Shaping a nanobody against peptide methionine sulfoxide reductase MsrB

How does a nanobody hold a surface that mixes loops, helices and strands, and sets hydrophobic side chains among charged ones? This site on peptide methionine sulfoxide reductase MsrB poses that problem, since burying carbon is favorable but stripping water from a charge is costly. All structures and outcomes here are computed predictions, judged at the interface, and none is measured.

Target: MKYTKEDLKKKLTHEQYYVTQTCGTEAPFQNEYWDNKESGIYVDILTGKPLFASIDKFDSGTGWPSFIKPIEKEIIEEKNDLSFGIKRIEVKSKSSGSHLGHLFKDGPKPTGLRYCINSAALQFIHKKDFTNKGYAKYLKLFKEASNE

Starting nanobody: QVQLVESGGGLVQAGGSLRLSCAASGRTFSLKAYGWFRQAPGKEREIVGAIGGILGITYYADSVRGRVTISRDYAQNTVYLQMNSLKPEDTAVYYCAALEFFELYSDNPEKYMKYWGQGTQVTVSS

Structure prediction before any mutation:
Amino acid sequence: MKYTKEDLKKKLTHEQYYVTQTCGTEAPFQNEYWDNKESGIYVDILTGKPLFASIDKFDSGTGWPSFIKPIEKEIIEEKNDLSFGIKRIEVKSKSSGSHLGHLFKDGPKPTGLRYCINSAALQFIHKKDFTNKGYAKYLKLFKEASNE
Amino acid sequence: QVQLVESGGGLVQAGGSLRLSCAASGRTFSLKAYGWFRQAPGKEREIVGAIGGILGITYYADSVRGRVTISRDYAQNTVYLQMNSLKPEDTAVYYCAALEFFELYSDNPEKYMKYWGQGTQVTVSS
């Protein structure tokens, strides 16, 4: 079961379509989430499937949101990308087929990985909204972050 | 739990229109997608279309594309299937189904549906 291009163009902004459907890359430091420090999860803009969590986000200095790992490995597809003689690993969402970004092995401990992701492929759900938006089961990711 | 109740079925002449409703109740806040399915006598159940995701993106099977529209009323927890230009081959029991996350690249979307209604009969006479 696949979207039609017509429906996607009606629902997605130009930038969201460019990134997710045509493998586009946003401008660094000029995207929604590169500097987001809020606690929550980043879900697939098309399907709402959780992809990354703020606890795995780090400041890479590249100007794009960067993560050490996805929430679950099974929701991500990784493909070799040898374009222009440069080896990169493309990261795609399995639930939507959307292009998300690229994977690099220059990330921090413990994974050594940097998932460099376009903000336009993501929607941020703040932790305080998890219950109301149907993401209550992901509150367990943030148990040690609670303060009174 | 979640309950889904279809309504709006009935008898209609070929070329006519009909709107089906699927009212959802219970713990519905976790549901991210709804599907309409149909089963004609002697045939396997097939998808008609779906609506889901954050943006309310719709999908329609090729056999009904251009003739149906799926919409959702979030305030009433109701999903609609508007069917136009009905044909005798659209005669079937129509089922509403729902799931927690929209699986857009599924070859078998029926497999992922967690909740099902009991169905409503649509009969299209020639």

Numbering runs sequentially along each chain, without an antibody scheme. Swaps are always in the binder, and the starting design is the first lead.

1. Q: What comes of F29S/F102L, which removes aromatic rings from CDR1 and CDR3?

A: It scores far above the start and becomes the current lead. Binder L102 keeps the phenylalanine's contact with target T47 and adds Y3, while position 29 only grazes the target either way. Binder I54 also gains contact with target I45 and a backbone hydrogen bond to L46. Leucine may let the loops settle better, though neither swap is tested alone.

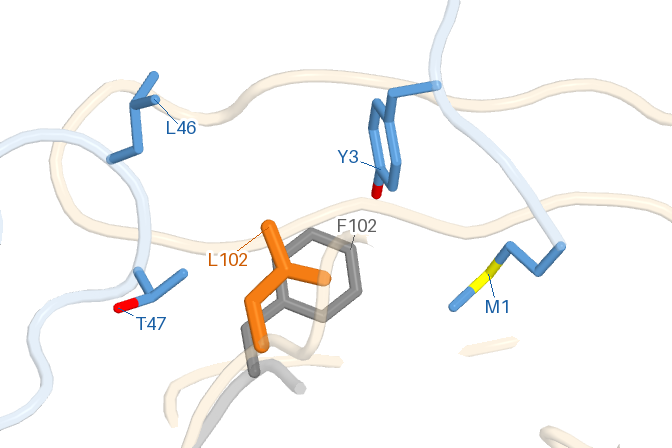
F102L near target M1, Y3, L46 and T47, with the old side chain gray, the new one orange and target residues blue. Only one of the repeated predictions is pictured each time, with dashes for its possible hydrogen bonds; the text counts only contacts that most of the models share.

2. Q: How does the lead take arginines in CDR1 and CDR2, with K32R/T58R?

A: The variant scores far below it, with no reliable docking predicted. Binder K32 had hydrogen-bonded to the backbone of target K133 and rested against Y135, while T58 only brushed Y3 and D7. Arginine keeps lysine's charge, but its broad tip may not fit there, and R58 could equally be responsible.

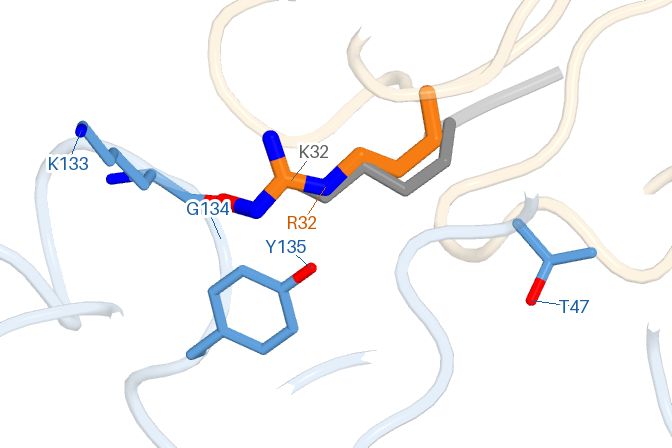
K32R beside target T47, K133, G134 and Y135.

3. Q: What about I54L/F101T, an isomer in CDR2 and a small polar residue in CDR3?

A: This scores far below the lead and cannot be placed with confidence. Binder I54 had touched target V43, I45 and G48, and F101 had covered G48, K49, P50 and Y135. Threonine probably cannot span that patch as a ring does, although the swaps are not separated.

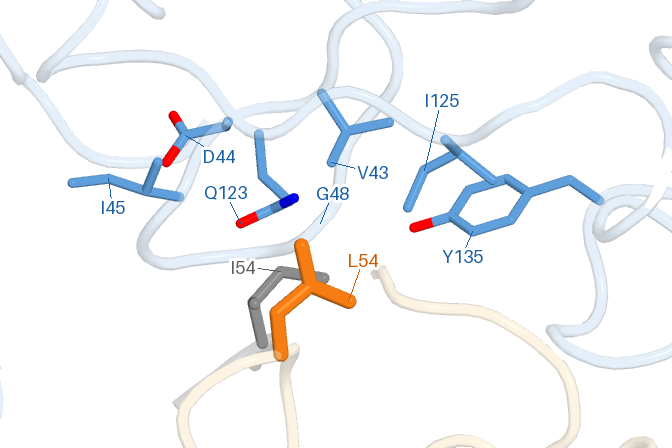
I54L among target V43, I45, G48, Q123 and Y135.

4. Q: Suppose CDR2 gets smaller side chains, through L55T/Y59A?

A: The pair lands far below the lead, its docking uncertain. Binder L55 had leaned on target K11, and Y59 had lain across M1, K2 and Y3. Both swaps remove carbon surface, plausibly leaving the target's N-terminal region poorly covered.

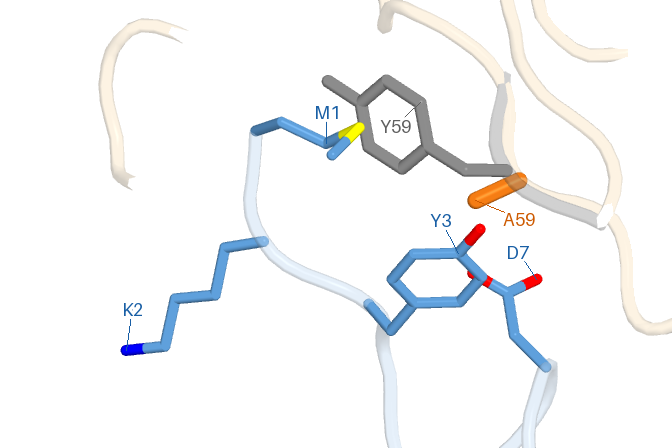
Y59A laid onto the earlier design's pose, near target M1, K2, Y3 and D7.

5. Q: What happens when I57V/L104M exchanges hydrophobic residues in CDR2 and CDR3 for similar ones?

A: It scores far below the lead, and no dependable complex emerges. Binder I57 had nestled against target Y3, K11 and L46, and L104 against Y3, L46, T47 and S96. Valine is shorter and methionine more flexible, so this shared patch may demand shape as well as hydrophobicity.

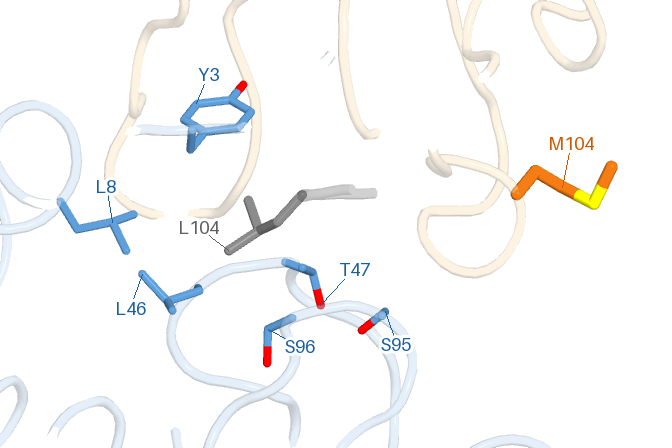
L104M laid onto the earlier design's pose, near target Y3, L46, T47 and S96.

6. Q: Where does Y59V/L104D stand, with a branched residue in CDR2 and an acid in CDR3?

A: It scores below the lead. Binder V59 still meets target M1, K2 and Y3. Binder D104 keeps the backbone hydrogen bond to target S95 but loses leucine's packing, and binder I54 and L102 also shed contacts. A salt bridge from binder E103 to target K49 appears, yet apparently cannot repay the lost nonpolar contact.

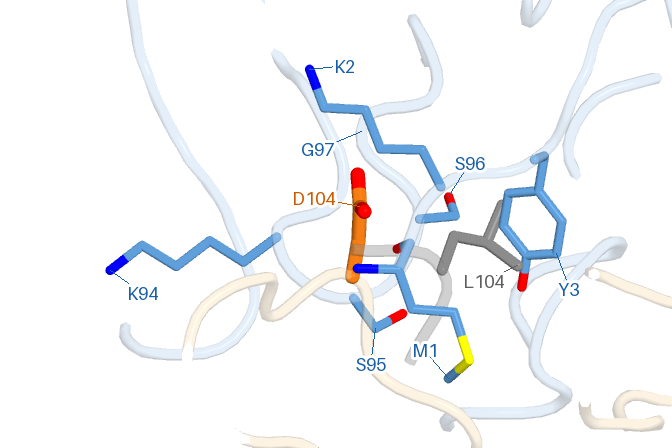
L104D near target Y3, K94, S95 and S96.

7. Q: What follows from trimming positions in and around CDR2 and CDR3 with A50G/I57G/F101L?

A: The design scores far below the lead, without a trustworthy binding pose. Binder A50 had hardly reached the target, but I57 had sat against target Y3, K11 and L46, and F101 over the patch around P50. Removing that bulk probably leaves gaps, and glycines may loosen CDR2.

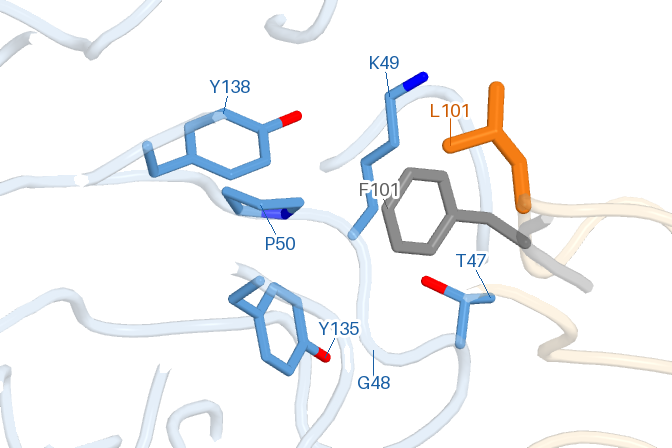
F101L laid onto the earlier design's pose, near target G48, K49, P50 and Y135.

8. Q: And G52I/G56L/F101Y, which replaces CDR2 glycines and adds a hydroxyl in CDR3?

A: Scoring far above the lead, this becomes the current lead. Binder I52 reaches target T47 where glycine had no steady contact, L56 makes a backbone hydrogen bond to target K11, and Y101 keeps the ring's partners. Binder L55, L102 and Y105 gain target I45, M1 and Y3 respectively, while I54 loses V43, I45 and its bond to L46. A fuller, stiffer CDR2 may explain the gain, but no swap is isolated.

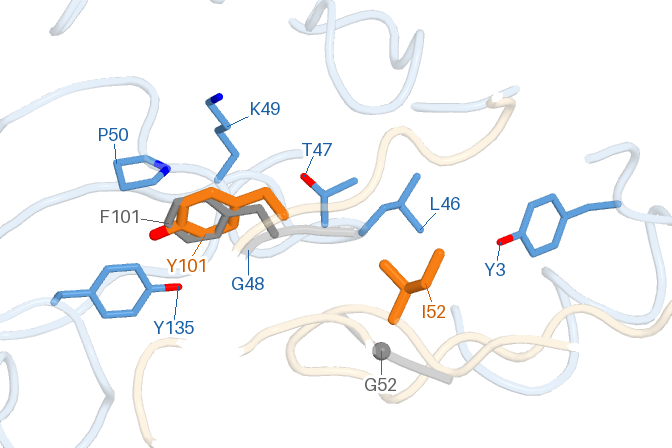
F101Y and G52I near target T47, G48, K49, P50 and Y135.

9. Q: What if S29F/L102F restores the original phenylalanines in this new setting?

A: The result scores far below the lead, and its placement is unreliable. Binder S29 had skimmed target T131 through G134, and L102 had rested on M1. The direction agrees with trial 1, though these light contacts do not explain so large a drop.

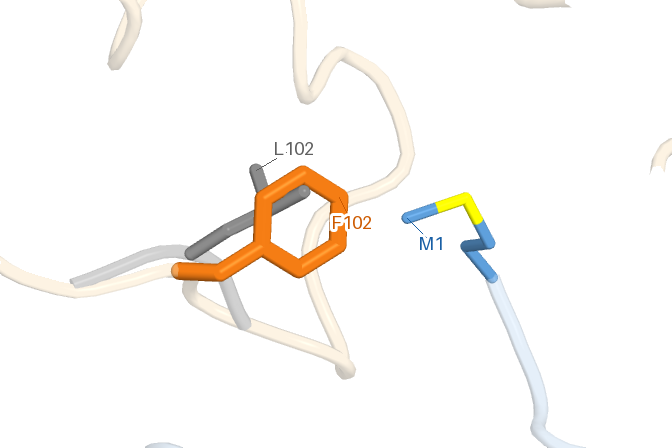
L102F beside target M1.

10. Q: How does I54V/I57F/E103I fare, resizing CDR2 residues and removing a CDR3 charge?

A: It falls far below the lead, with no convincing docked structure. Binder I54 had touched target Q123, and E103 lay at the fringe near M1, K94 and S95. Binder I57 had fitted among target Y3, K11 and L46, where a rigid ring may be awkward, but the cause remains open.

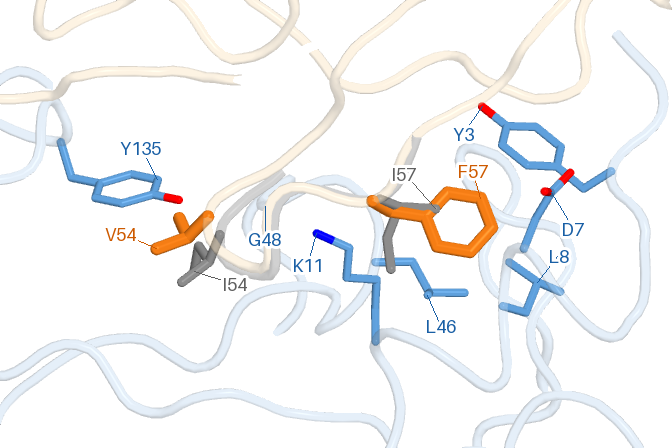
I54V and I57F laid onto the earlier design's pose, near target Y3, K11, L46 and G48.

11. Q: What does L102F/Y105K do, bringing a ring and a positive charge into CDR3?

A: It scores far below the lead. Binder F102 touches target M1 as leucine did. Binder K105 trades tyrosine's contact with target Y3 and S96 for a salt bridge to E77, but lies near the like-charged K92, which may offset that bridge. Binder L104 gains target T47, while binder S30 loses G134.

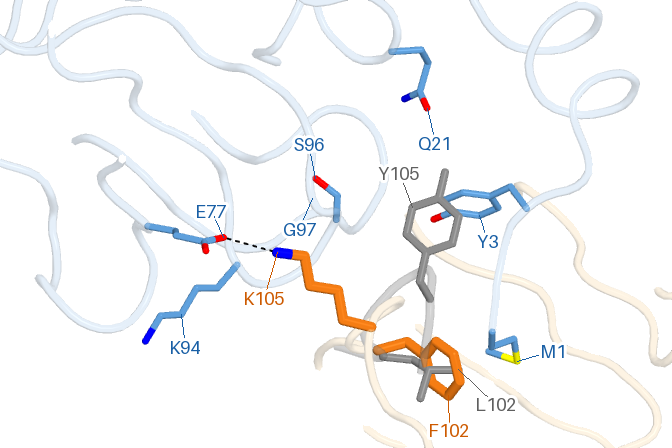
Y105K and L102F near target M1, Y3, E77 and S96.

12. Q: How about enlarging CDR3 with the aromatic pair L104W/S106F?

A: The variant comes in far below the lead and finds no assured position. Binder L104 had lain against target Y3 and S96, with backbone hydrogen bonds to Y3 and S95, and S106 had paired its backbone with target M1. Large rings may push these closely matched backbones apart.

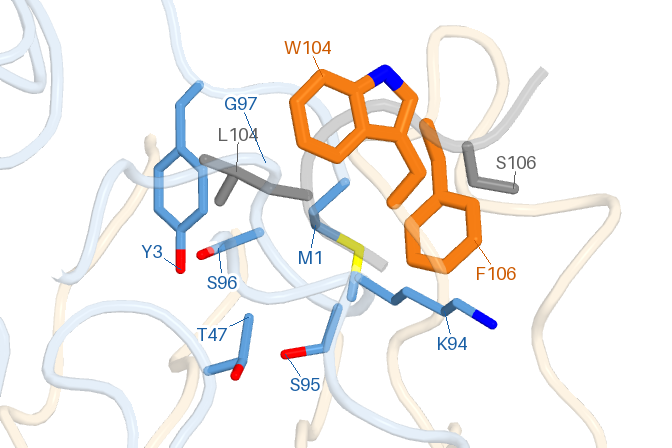
L104W and S106F near target M1, Y3, S95 and S96.

13. Q: What results from L99E/Y101F/L102F, an acid and a pair of phenylalanines in CDR3?

A: This scores far below the lead. Position 99 has no steady target contact either way, and 101 and 102 keep their partners. Binder E100 even gains a salt bridge to target K137, and Y105 adds K2 and G97, so contacts do not explain the drop. F102 recurs from trials 9 and 11, making it a suspect, although it is never changed alone.

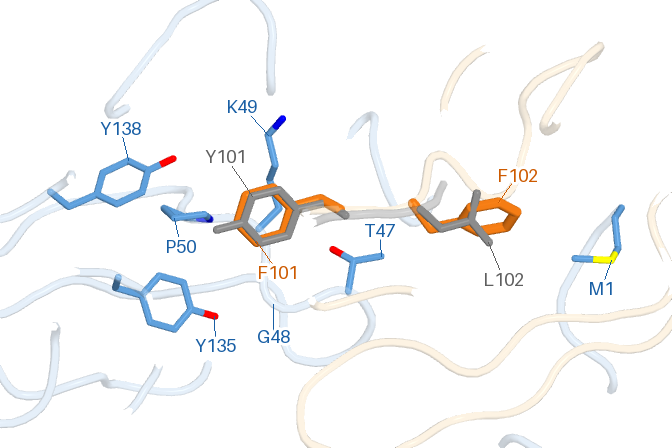
Y101F and L102F near target M1, G48, K49, P50 and Y135.

14. Q: What of I54G/L104R, a glycine in CDR2 and an arginine in CDR3?

A: It scores far below the lead, and the modelled docking is doubtful. Glycine removes the binder side chain that met target Q123, and arginine brings a long, charged group to leucine's place beside target Y3 and S96. Every replacement of L104 has accompanied a decline, suggesting a need for its compact, nonpolar shape.

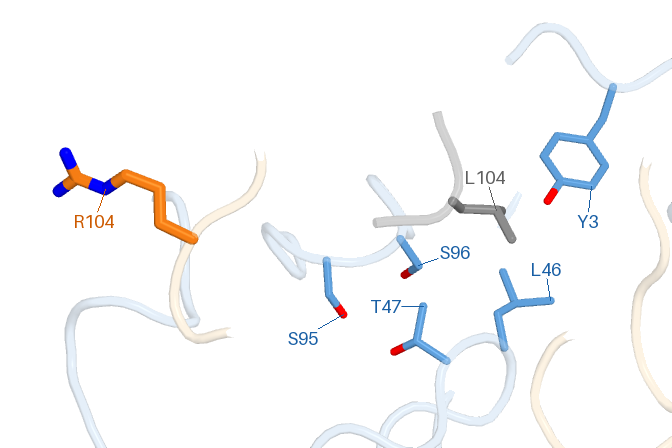
L104R laid onto the earlier design's pose, near target Y3, T47, S95 and S96.

15. Q: Where does I54L/E103D/Y105N land, with an isomer in CDR2 and shorter residues in CDR3?

A: It scores about level with the lead, which stays. Binder L54 keeps target Q123, D103 settles against S95, and N105 only brushes the region around Y3. These positions seem tolerant, unless gains and losses cancel. That points tentatively toward F101T in trial 3, and away from the lost tyrosine alone in trial 11.

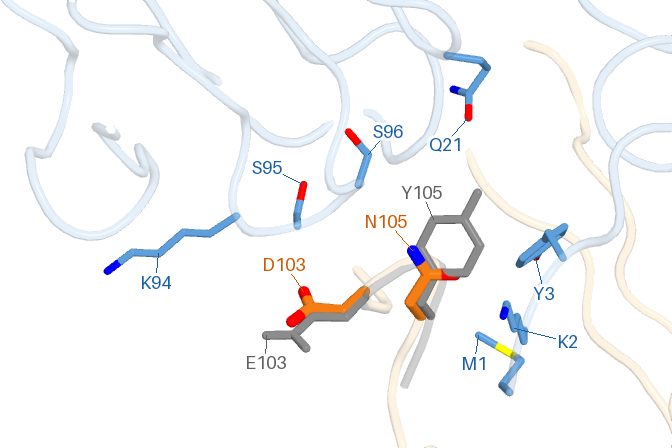
Y105N and E103D near target M1, Y3, S95 and S96.

16. Q: What happens when T58Y/Y59M shifts the CDR2 tyrosine back one position?

A: The design scores far below the lead, with no firm pose predicted. Binder T58 had only skirted target Y3, D7 and K11, whereas Y59 had covered M1, K2 and Y3. Valine kept those contacts in trial 6, so bulk at 58 may matter as much as losing the ring at 59.

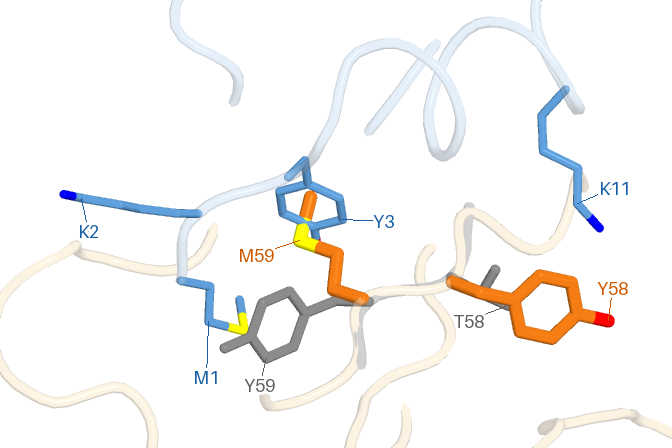
Y59M and T58Y laid onto the earlier design's pose, near target M1, K2, Y3 and K11.

The best design is that of trial 8, carrying F29S/G52I/G56L/F101Y/F102L. It scores far above the start, and its interface is predicted with confidence.

Final nanobody: QVQLVESGGGLVQAGGSLRLSCAASGRTSSLKAYGWFRQAPGKEREIVGAIIGILLITYYADSVRGRVTISRDYAQNTVYLQMNSLKPEDTAVYYCAALEYLELYSDNPEKYMKYWGQGTQVTVSS

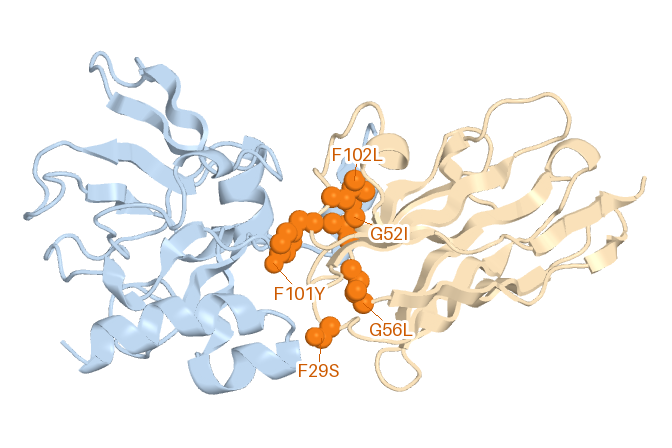
The whole final complex, with the target pale blue, the binder pale orange and side chains that differ from the start as orange spheres.

What does this target want? The predictions favor close nonpolar cover of its N-terminus and the stretch from I45 to P50. That means branched binder residues: I52 on target T47, L55 on I45, I57 among Y3, K11 and L46, L102 on M1, and L104 against Y3 and S96. They also favor a ring at binder 101 over target P50 and Y135, and Y59 along the N-terminus.

Hydrogen bonds complete the fit, from the backbones of binder L56, L104 and S106 to target K11, Y3, S95 and M1, and from binder K32 to the target's K133 backbone. Binder framework residue R65 adds a salt bridge to target D7, while binder positions 54, 103 and 105 appear to allow some variation.

Since swaps always came in groups, the cautions are inferences. The predictions disfavor shrinking binder 57 or 101, enlarging 58, placing phenylalanine at 102, putting charge or bulk at 104, and trading nonpolar contact for a salt bridge.